Engineer: The site on the putative lipoprotein YiaD from Legionella clemsonensis mixes exposed aromatic rings and small alanines with charged side chains. A binder has to cover the greasy parts without stranding polar groups away from water.

The target is: MAAAGGPVLAGTAVGAVMGAGVGAQKDSKRALIRQIQQHEIQYIQYGDTVTFVIPTDRYFLFNSPRLNELCFPGLALLIKLLKTFPPCCPIYIAGFTNDVGSRYHKNKLTQAQAEAMLTFLWANDIPAQRLNAEGYGDKHPVSDNKLVHGSAQNRRLEIQVFYSCAAQASQPVPYVGYIK

The starting minibinder, 71 residues long, is: DEKKDLKEFKKELKKVAKEFEKSKDKKEVAANGEAYLKFELDELKDGYEDSPEFKELKKEFEKLRKKIRKR

Predicted structure:
């Protein structure tokens, strides 16, 4: 059953699981993870993939790829955290929305939002070679679009970082969309 | 109408260009403005792609985008 469309199981629990890290570097990263969660950015780790989930209702102006400048402090924390990953790791930015509106508009908006985030990360000194952006329109819902709360969860960006640089060197990491 | 739509785009294009030229500390603001302009240009293309004025504004946008990306 597609009940596994809700991947966020315990976003706040991620910080607790990482409590016994090795040295100050891991403690600093754990603190950054807690800080971005206070800015409504979810952190999800599954195997070698870390996914940041960014609510587009908050981070973009309505129906626009223009980032909300009031949210720049949250994005600065996200960038600081992204810079703790090895520089060889690719970063994939995927745009999603709910099922309301024409397919043409949904595809254009999600692509534009993903590209706007890519450009913002690049402007903050993340190398372009690491950055990939794609809009998926209303594909890959993570919650039930028939519910107001579920529809809101589908309006999001997902930023994925793949830890294994050996895998990155030989194969790109596609958007995987975790299940369950 | 076309005249009003293209005038508003040109006004915003000049605003973003000014913000970019005035401060290196505004690189992320210029990038945000670029993203908005690209989206608006694509919307205007649907109605005005054959207009000489639209084509000129598109060229001006691409020049600005190149400058932003070069830094």
């Amino acid at each position: 059953m597609a009940a596994a469309g809700g991947p966020v199981l315990a976003g706040t629990a991620v910080g607790a699981v990482m409590g016994a890290g090795v040295g100050a570097q891991k403690d600093s990263k754990r603190a950054l993870i807690r800080q971005i969660q206070q800015h409504e950015i979810q952190y999800i780790q599954y195997g070698d993939t870390v996914t940041f989930v960014i609510p587009t209702d908050r981070y973009f102006l309505f129906n626009s790829p223009r980032l909300n400048e009031l949210c720049f402090p949250g994005l600065a924390l996200l960038i600081k955290l992204l810079k703790t990953f090895p520089p060889c790791c690719p970063i994939y930015i995927a745009g999603f929305t709910n099922d309301v509106g024409s397919r043409y508009h949904k595809n254009k908006l999600t692509q534009a939002q993903a590209e706007a985030m890519l450009t913002f990360l690049w402007a903050n000194d993340i190398p372009a070679q690491r950055l990939n952006a794609e809009g998926y329109g209303d594909k890959h819902p993570v919650s039930d679009n028939k519910l107001v709360h579920g529809s809101a969860q589908n309006r999001r960006l997902e930023i994925q970082v793949f830890y294994s640089c050996a895998a990155q060197a030989s194969q790109p990491v596609p958007y995987v969309g975790y299940i369950k | 109408d076309e005249k009003k739509d293209l005038k508003e785009f040109k006004k915003e294009l000049k605003k973003v260009a000014k913000e970019f030229e005035k401060s290196k500390d505004k690189k992320e603001v210029a990038a945000n403005g670029e993203a908005y302009l690209k989206f608006e240009l694509d919307e205007l293309k649907d109605g005005y792609e054959d207009s000489p004025e639209f084509k000129e504004l598109k060229k001006e946008f691409e020049k600005l985008r190149k400058k932003i990306r070069k830094r």

Analyst: Every structure here is computed, and every effect on binding is a judgment drawn from a model's rating of the interface, not a measurement.

Engineer: Each trial is compared with the parent, the best design so far. The first puts glutamate in place of binder Asp42, which grazes target Lys108. What happens?

Analyst: It scores about level with the parent and is not kept. Glu42 makes a backbone hydrogen bond with Lys108, which apparently adds little.

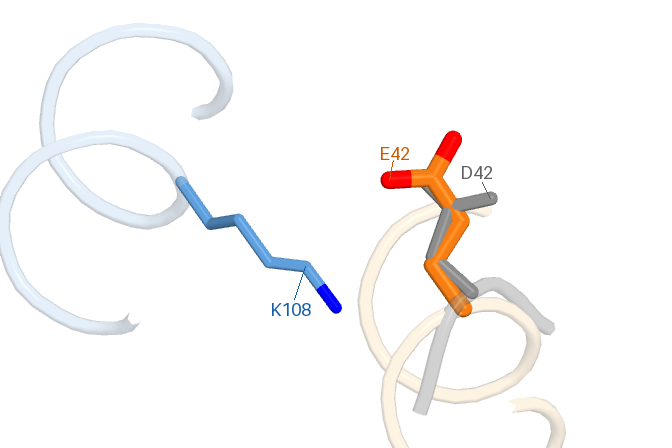
Glutamate in place of Asp42 near target Lys108, with the old side chain gray, the new one orange and target residues blue. The close-ups each come from a single predicted structure, whose polar contacts are dashed; a bond that most other predictions lack is treated as absent in the text.

Engineer: And lysine in place of Glu28, which lies against target Phe72 and Phe120 and hydrogen-bonds to Asn124?

Analyst: A large predicted loss, with no reliable placement of the binder. A long, positive side chain may suit this aromatic patch poorly.

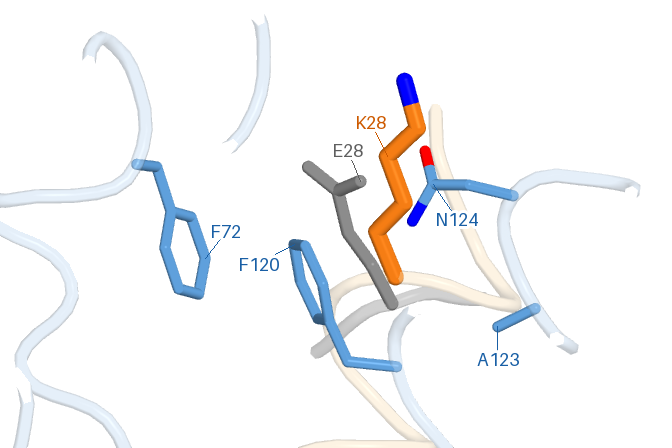
Lysine in place of Glu28, with target Phe72, Phe120, Ala123 and Asn124.

Engineer: Arg69, on the binder's third helix, rests on target Trp122. What about glycine in its place?

Analyst: That scores far below the parent, and the binding geometry is uncertain. Glycine leaves no side chain to cover the ring and may also loosen the helix.

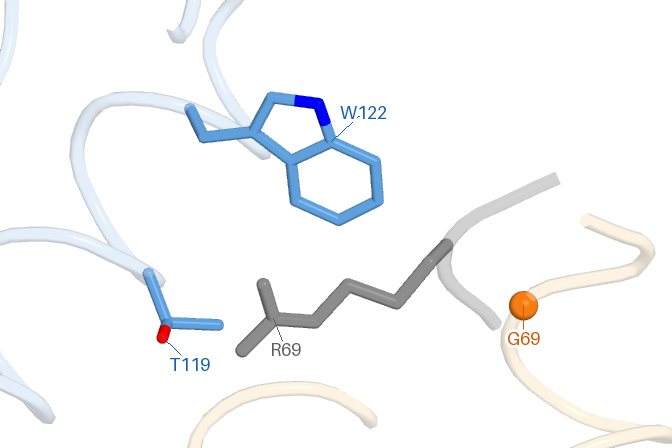
Glycine in place of Arg69, with target Thr119 and Trp122.

Engineer: Asn32, on the binder's second helix, touches target Arg66 and Leu67 and hydrogen-bonds to the Leu67 backbone. How does aspartate fare in its place?

Analyst: The predicted effect is strongly negative, and no dependable pose emerges. Aspartate keeps the shape but adds a charge and lacks the amide's hydrogen-bond donor, which that backbone may need.

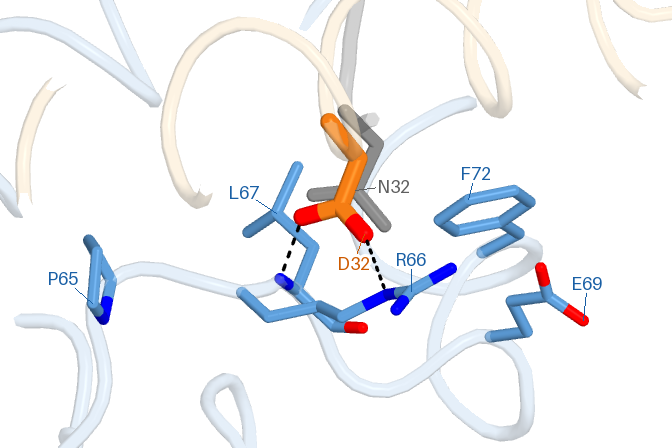
Aspartate in place of Asn32, with target Arg66, Leu67, Glu69 and Phe72.

Engineer: What of serine in place of Ala31, which touches target Thr119, together with aspartate in place of Glu43, which pairs with target Lys108?

Analyst: A predicted loss. Ser31 only brushes target Thr119, Phe120 and Ala123, while Asp43 keeps the salt bridge and binder Glu19 gains one to target Arg66. Looser packing could be responsible, but neither change is tested alone.

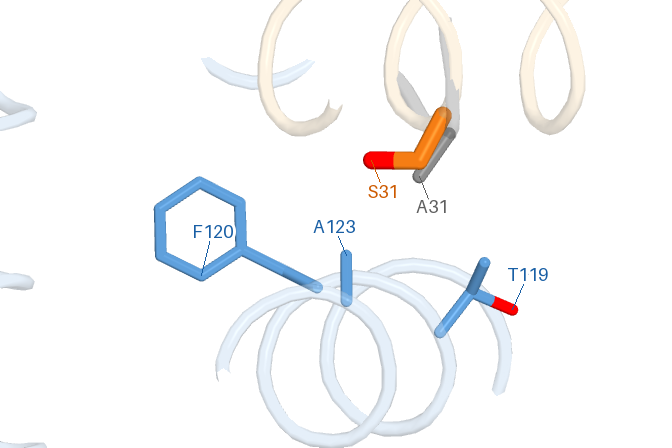
Serine in place of Ala31, with target Thr119, Phe120 and Ala123.

Engineer: Next comes histidine in place of Asn32, the partner of target Leu67, plus serine in place of Tyr36, which leans on target Arg66.

Analyst: The pair is predicted to destabilize the complex greatly, leaving no trustworthy contacts. Histidine may fit the loop badly, or serine may leave Arg66 uncovered.

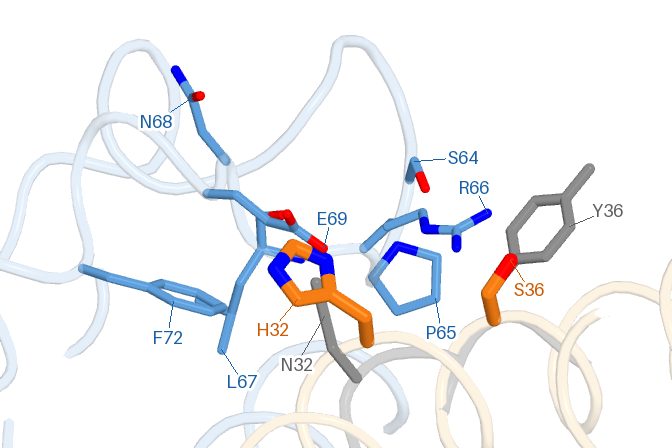
Histidine and serine in place of Asn32 and Tyr36, laid onto the parent's pose near target Arg66 and Leu67.

Engineer: And isoleucine alone in place of Asn32, against that same target loop?

Analyst: It scores far below the parent, without a convincing pose. Its side chain cannot hydrogen-bond, so it probably leaves the target's Leu67 backbone unsatisfied.

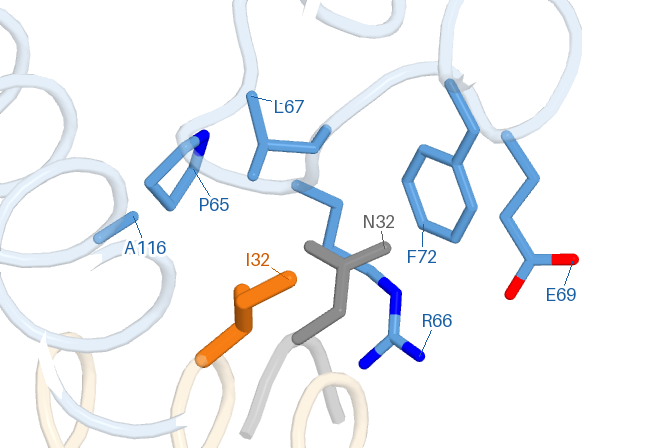
Isoleucine in place of Asn32, with target Arg66, Leu67 and Phe72.

Engineer: Now proline in place of Glu28, beside target Phe72, Phe120 and Asn124, with leucine in place of Glu34, which hardly reaches target Thr119?

Analyst: A predicted gain, and both changes enter the parent. Pro28 sits on target Phe120 and Ala123, and Leu34 on target Tyr178. Binder Lys38 trades its salt bridge with target Glu115 for contact with Tyr178, binder Arg65 hydrogen-bonds to that tyrosine's backbone, and binder Ile68 meets target Trp122. Better nonpolar coverage is a plausible reason, and helices often tolerate proline near their start, but the credit cannot be divided.

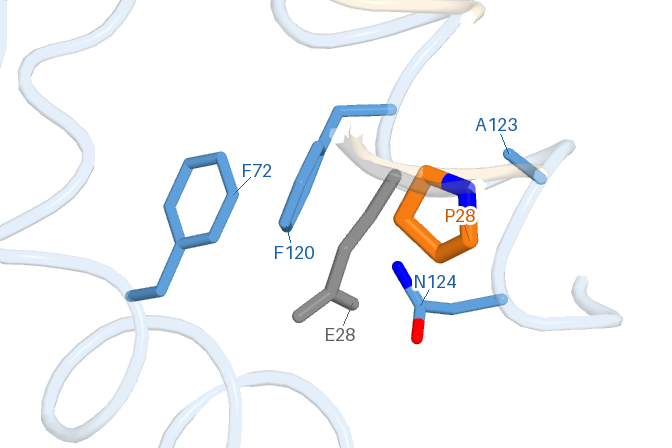
Proline in place of Glu28, with target Phe72, Phe120, Ala123 and Asn124.

Engineer: What about serine in place of Ala35, which faces target Ala116?

Analyst: It scores above the parent and is carried forward. Ser35 keeps that contact and adds hydrogen bonds with target Tyr178, one involving backbone. It may help by offering a polar partner with little extra bulk.

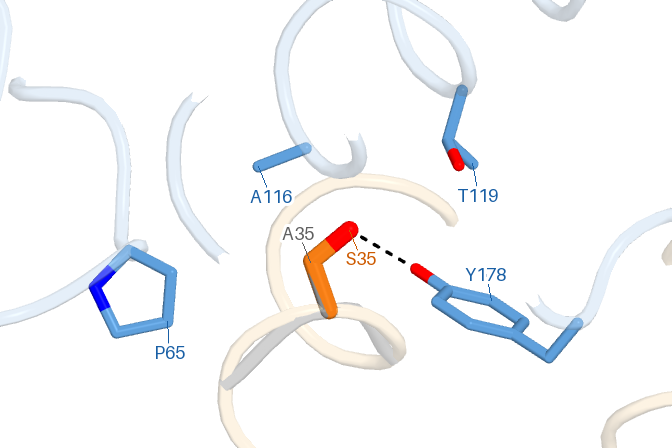
Serine in place of Ala35, with target Ala116, Thr119 and Tyr178.

Engineer: Binder Glu12 forms a salt bridge with target Arg66, and binder Lys27 lies across target Trp122 and Ala123. What follows from lysine in place of Glu12 and tyrosine in place of Lys27?

Analyst: A large predicted loss. The binder shifts, and neither new residue holds a lasting contact. Binder Pro28 leaves target Ala123 and Asn124, and binder Asn32 leaves target Phe72. Repulsion from Arg66 is a likely contributor, though the tyrosine may matter too.

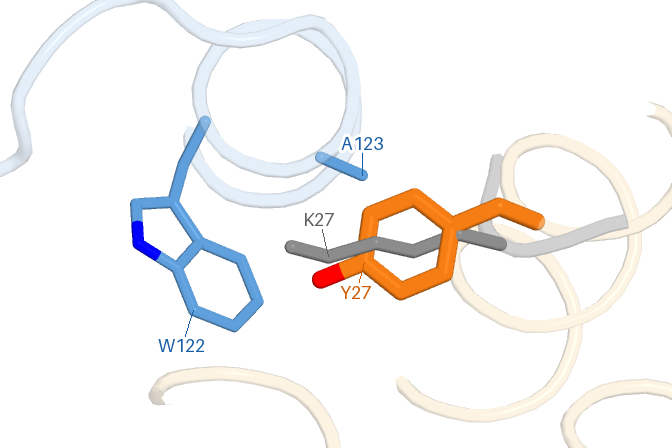
Tyrosine in place of Lys27, with target Trp122 and Ala123.

Engineer: And asparagine in place of Phe20, a first-helix residue with no consistent target contact?

Analyst: The predicted effect is positive, so it joins the parent. Asn20 makes no consistent contact either, so the interface offers no explanation.

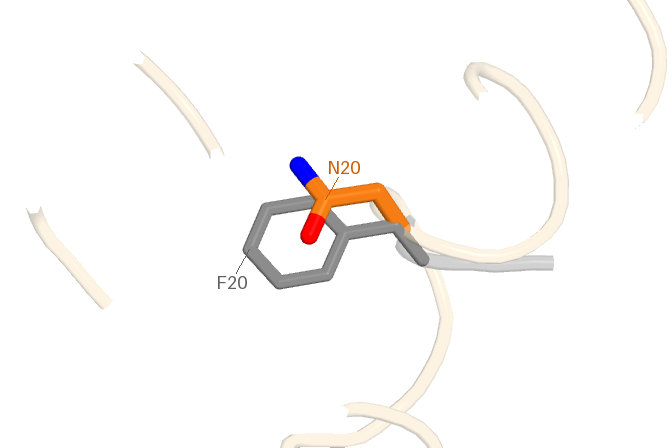
Asparagine in place of Phe20, with no target residue near enough to draw.

Engineer: How about asparagine in place of Tyr36, over target Arg66, with glutamate in place of Asp46, which now just skims target Tyr104?

Analyst: Together they score far below the parent. Asn36 still touches Arg66, and Glu46 hydrogen-bonds to Tyr104 and pairs with target Lys108. However, binder Pro28 loses target Asn124, and binder Arg69 loses a hydrogen bond to the target's Ile179 backbone. Perhaps a small amide supports Arg66 less well than a ring.

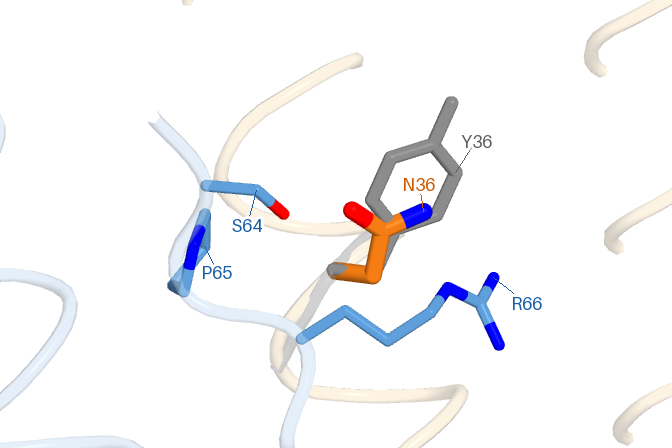
Asparagine in place of Tyr36, with target Ser64, Pro65 and Arg66.

Engineer: What does glutamate in place of Asp46, next to target Tyr104, do by itself?

Analyst: The predicted effect is about neutral, and the parent stays. Glu46 again engages target Tyr104 and Lys108, but such exposed bonds may barely repay the water they displace. This suggests that losing binder Tyr36 drives the previous result.

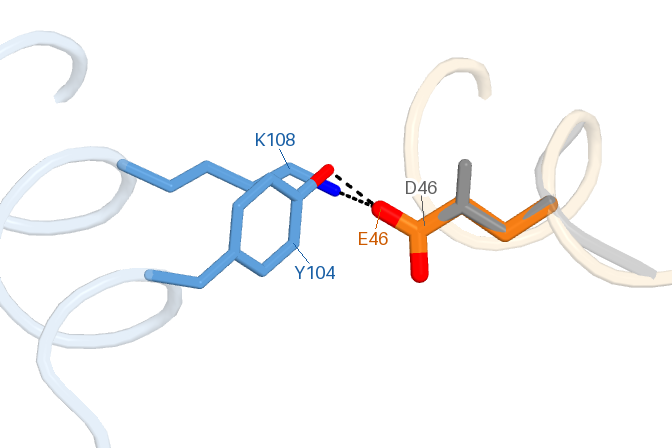
Glutamate in place of Asp46, with target Tyr104 and Lys108.

Engineer: And tryptophan in place of Asn32, which now touches target Leu67 and Phe72 while keeping its bond to the Leu67 backbone?

Analyst: It is predicted to destabilize the complex severely, and the binder finds no credible position. Like the other replacements here, it probably cannot reproduce the small amide's fit and hydrogen bonding.

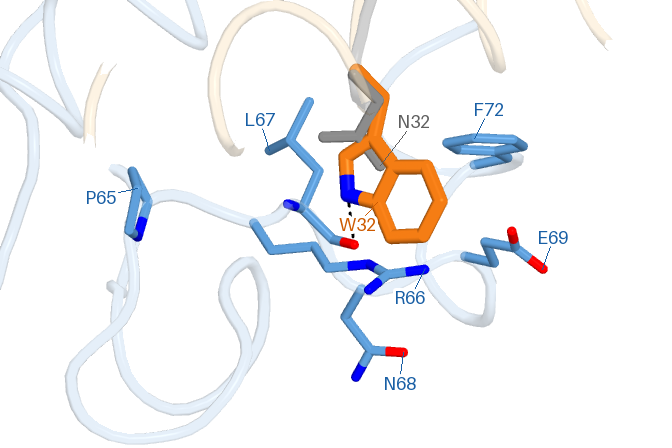
Tryptophan in place of Asn32, with target Arg66, Leu67 and Phe72.

Engineer: What about valine in place of Glu12, the salt-bridge partner of target Arg66?

Analyst: A large predicted loss. Val12 has no stable target contact, and although binder Asn32 picks up Arg66, binder Arg69 loses its bond to target Ile179. Merely removing the charge appears costly, which fits the earlier trial containing lysine here.

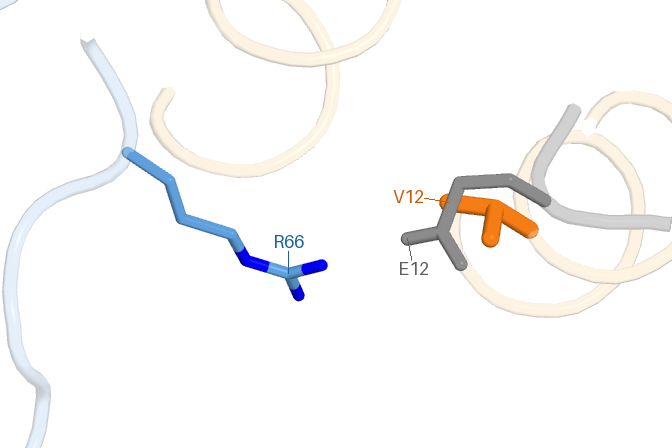
Valine in place of Glu12, with target Arg66.

Engineer: Which design comes out best overall?

Analyst: The one carrying Asn20, Pro28, Leu34 and Ser35. It scores far above the start, with a confidently predicted interface. The contacts of Leu34 and Ser35 with target Tyr178 do not persist in this model, so those explanations remain tentative.

Its sequence is: DEKKDLKEFKKELKKVAKENEKSKDKKPVAANGLSYLKFELDELKDGYEDSPEFKELKKEFEKLRKKIRKR

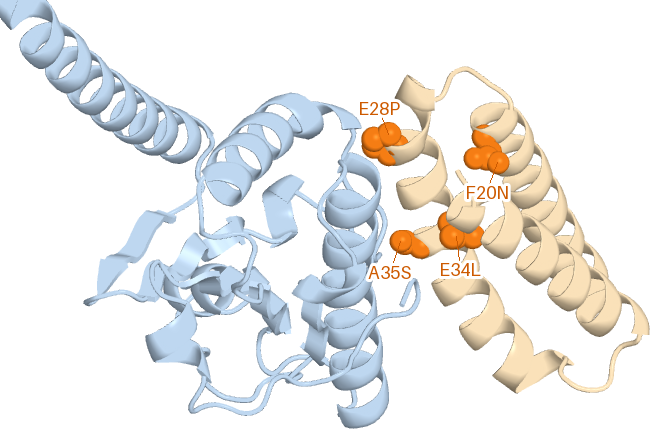
The whole final complex, with the target pale blue, the binder pale orange and side chains that differ from the start as orange spheres.

Engineer: So what does this target want from a binder?

Analyst: Around the target's Arg66 and Leu67 loop, the predictions favor an acid at binder position 12, asparagine at 32 and probably an aromatic ring at 36. They also favor arginine at 69, which ends up against target Ile179, proline at 28 together with leucine at 34, serine at 35 and, for unclear reasons, asparagine at 20. Binder Phe39 covers target Pro65, Lys108, Leu109 and Ala112, while binder Lys27 meets target Trp122 and binder Glu43 pairs with target Lys108, though no trial isolates those three.

The predictions argue against lysine at 28, glycine at 69, removing the acid at 12, and acidic, greasy or bulky replacements at 32. Lengthening the acids at 42 or 46 adds polar contacts without a predicted gain.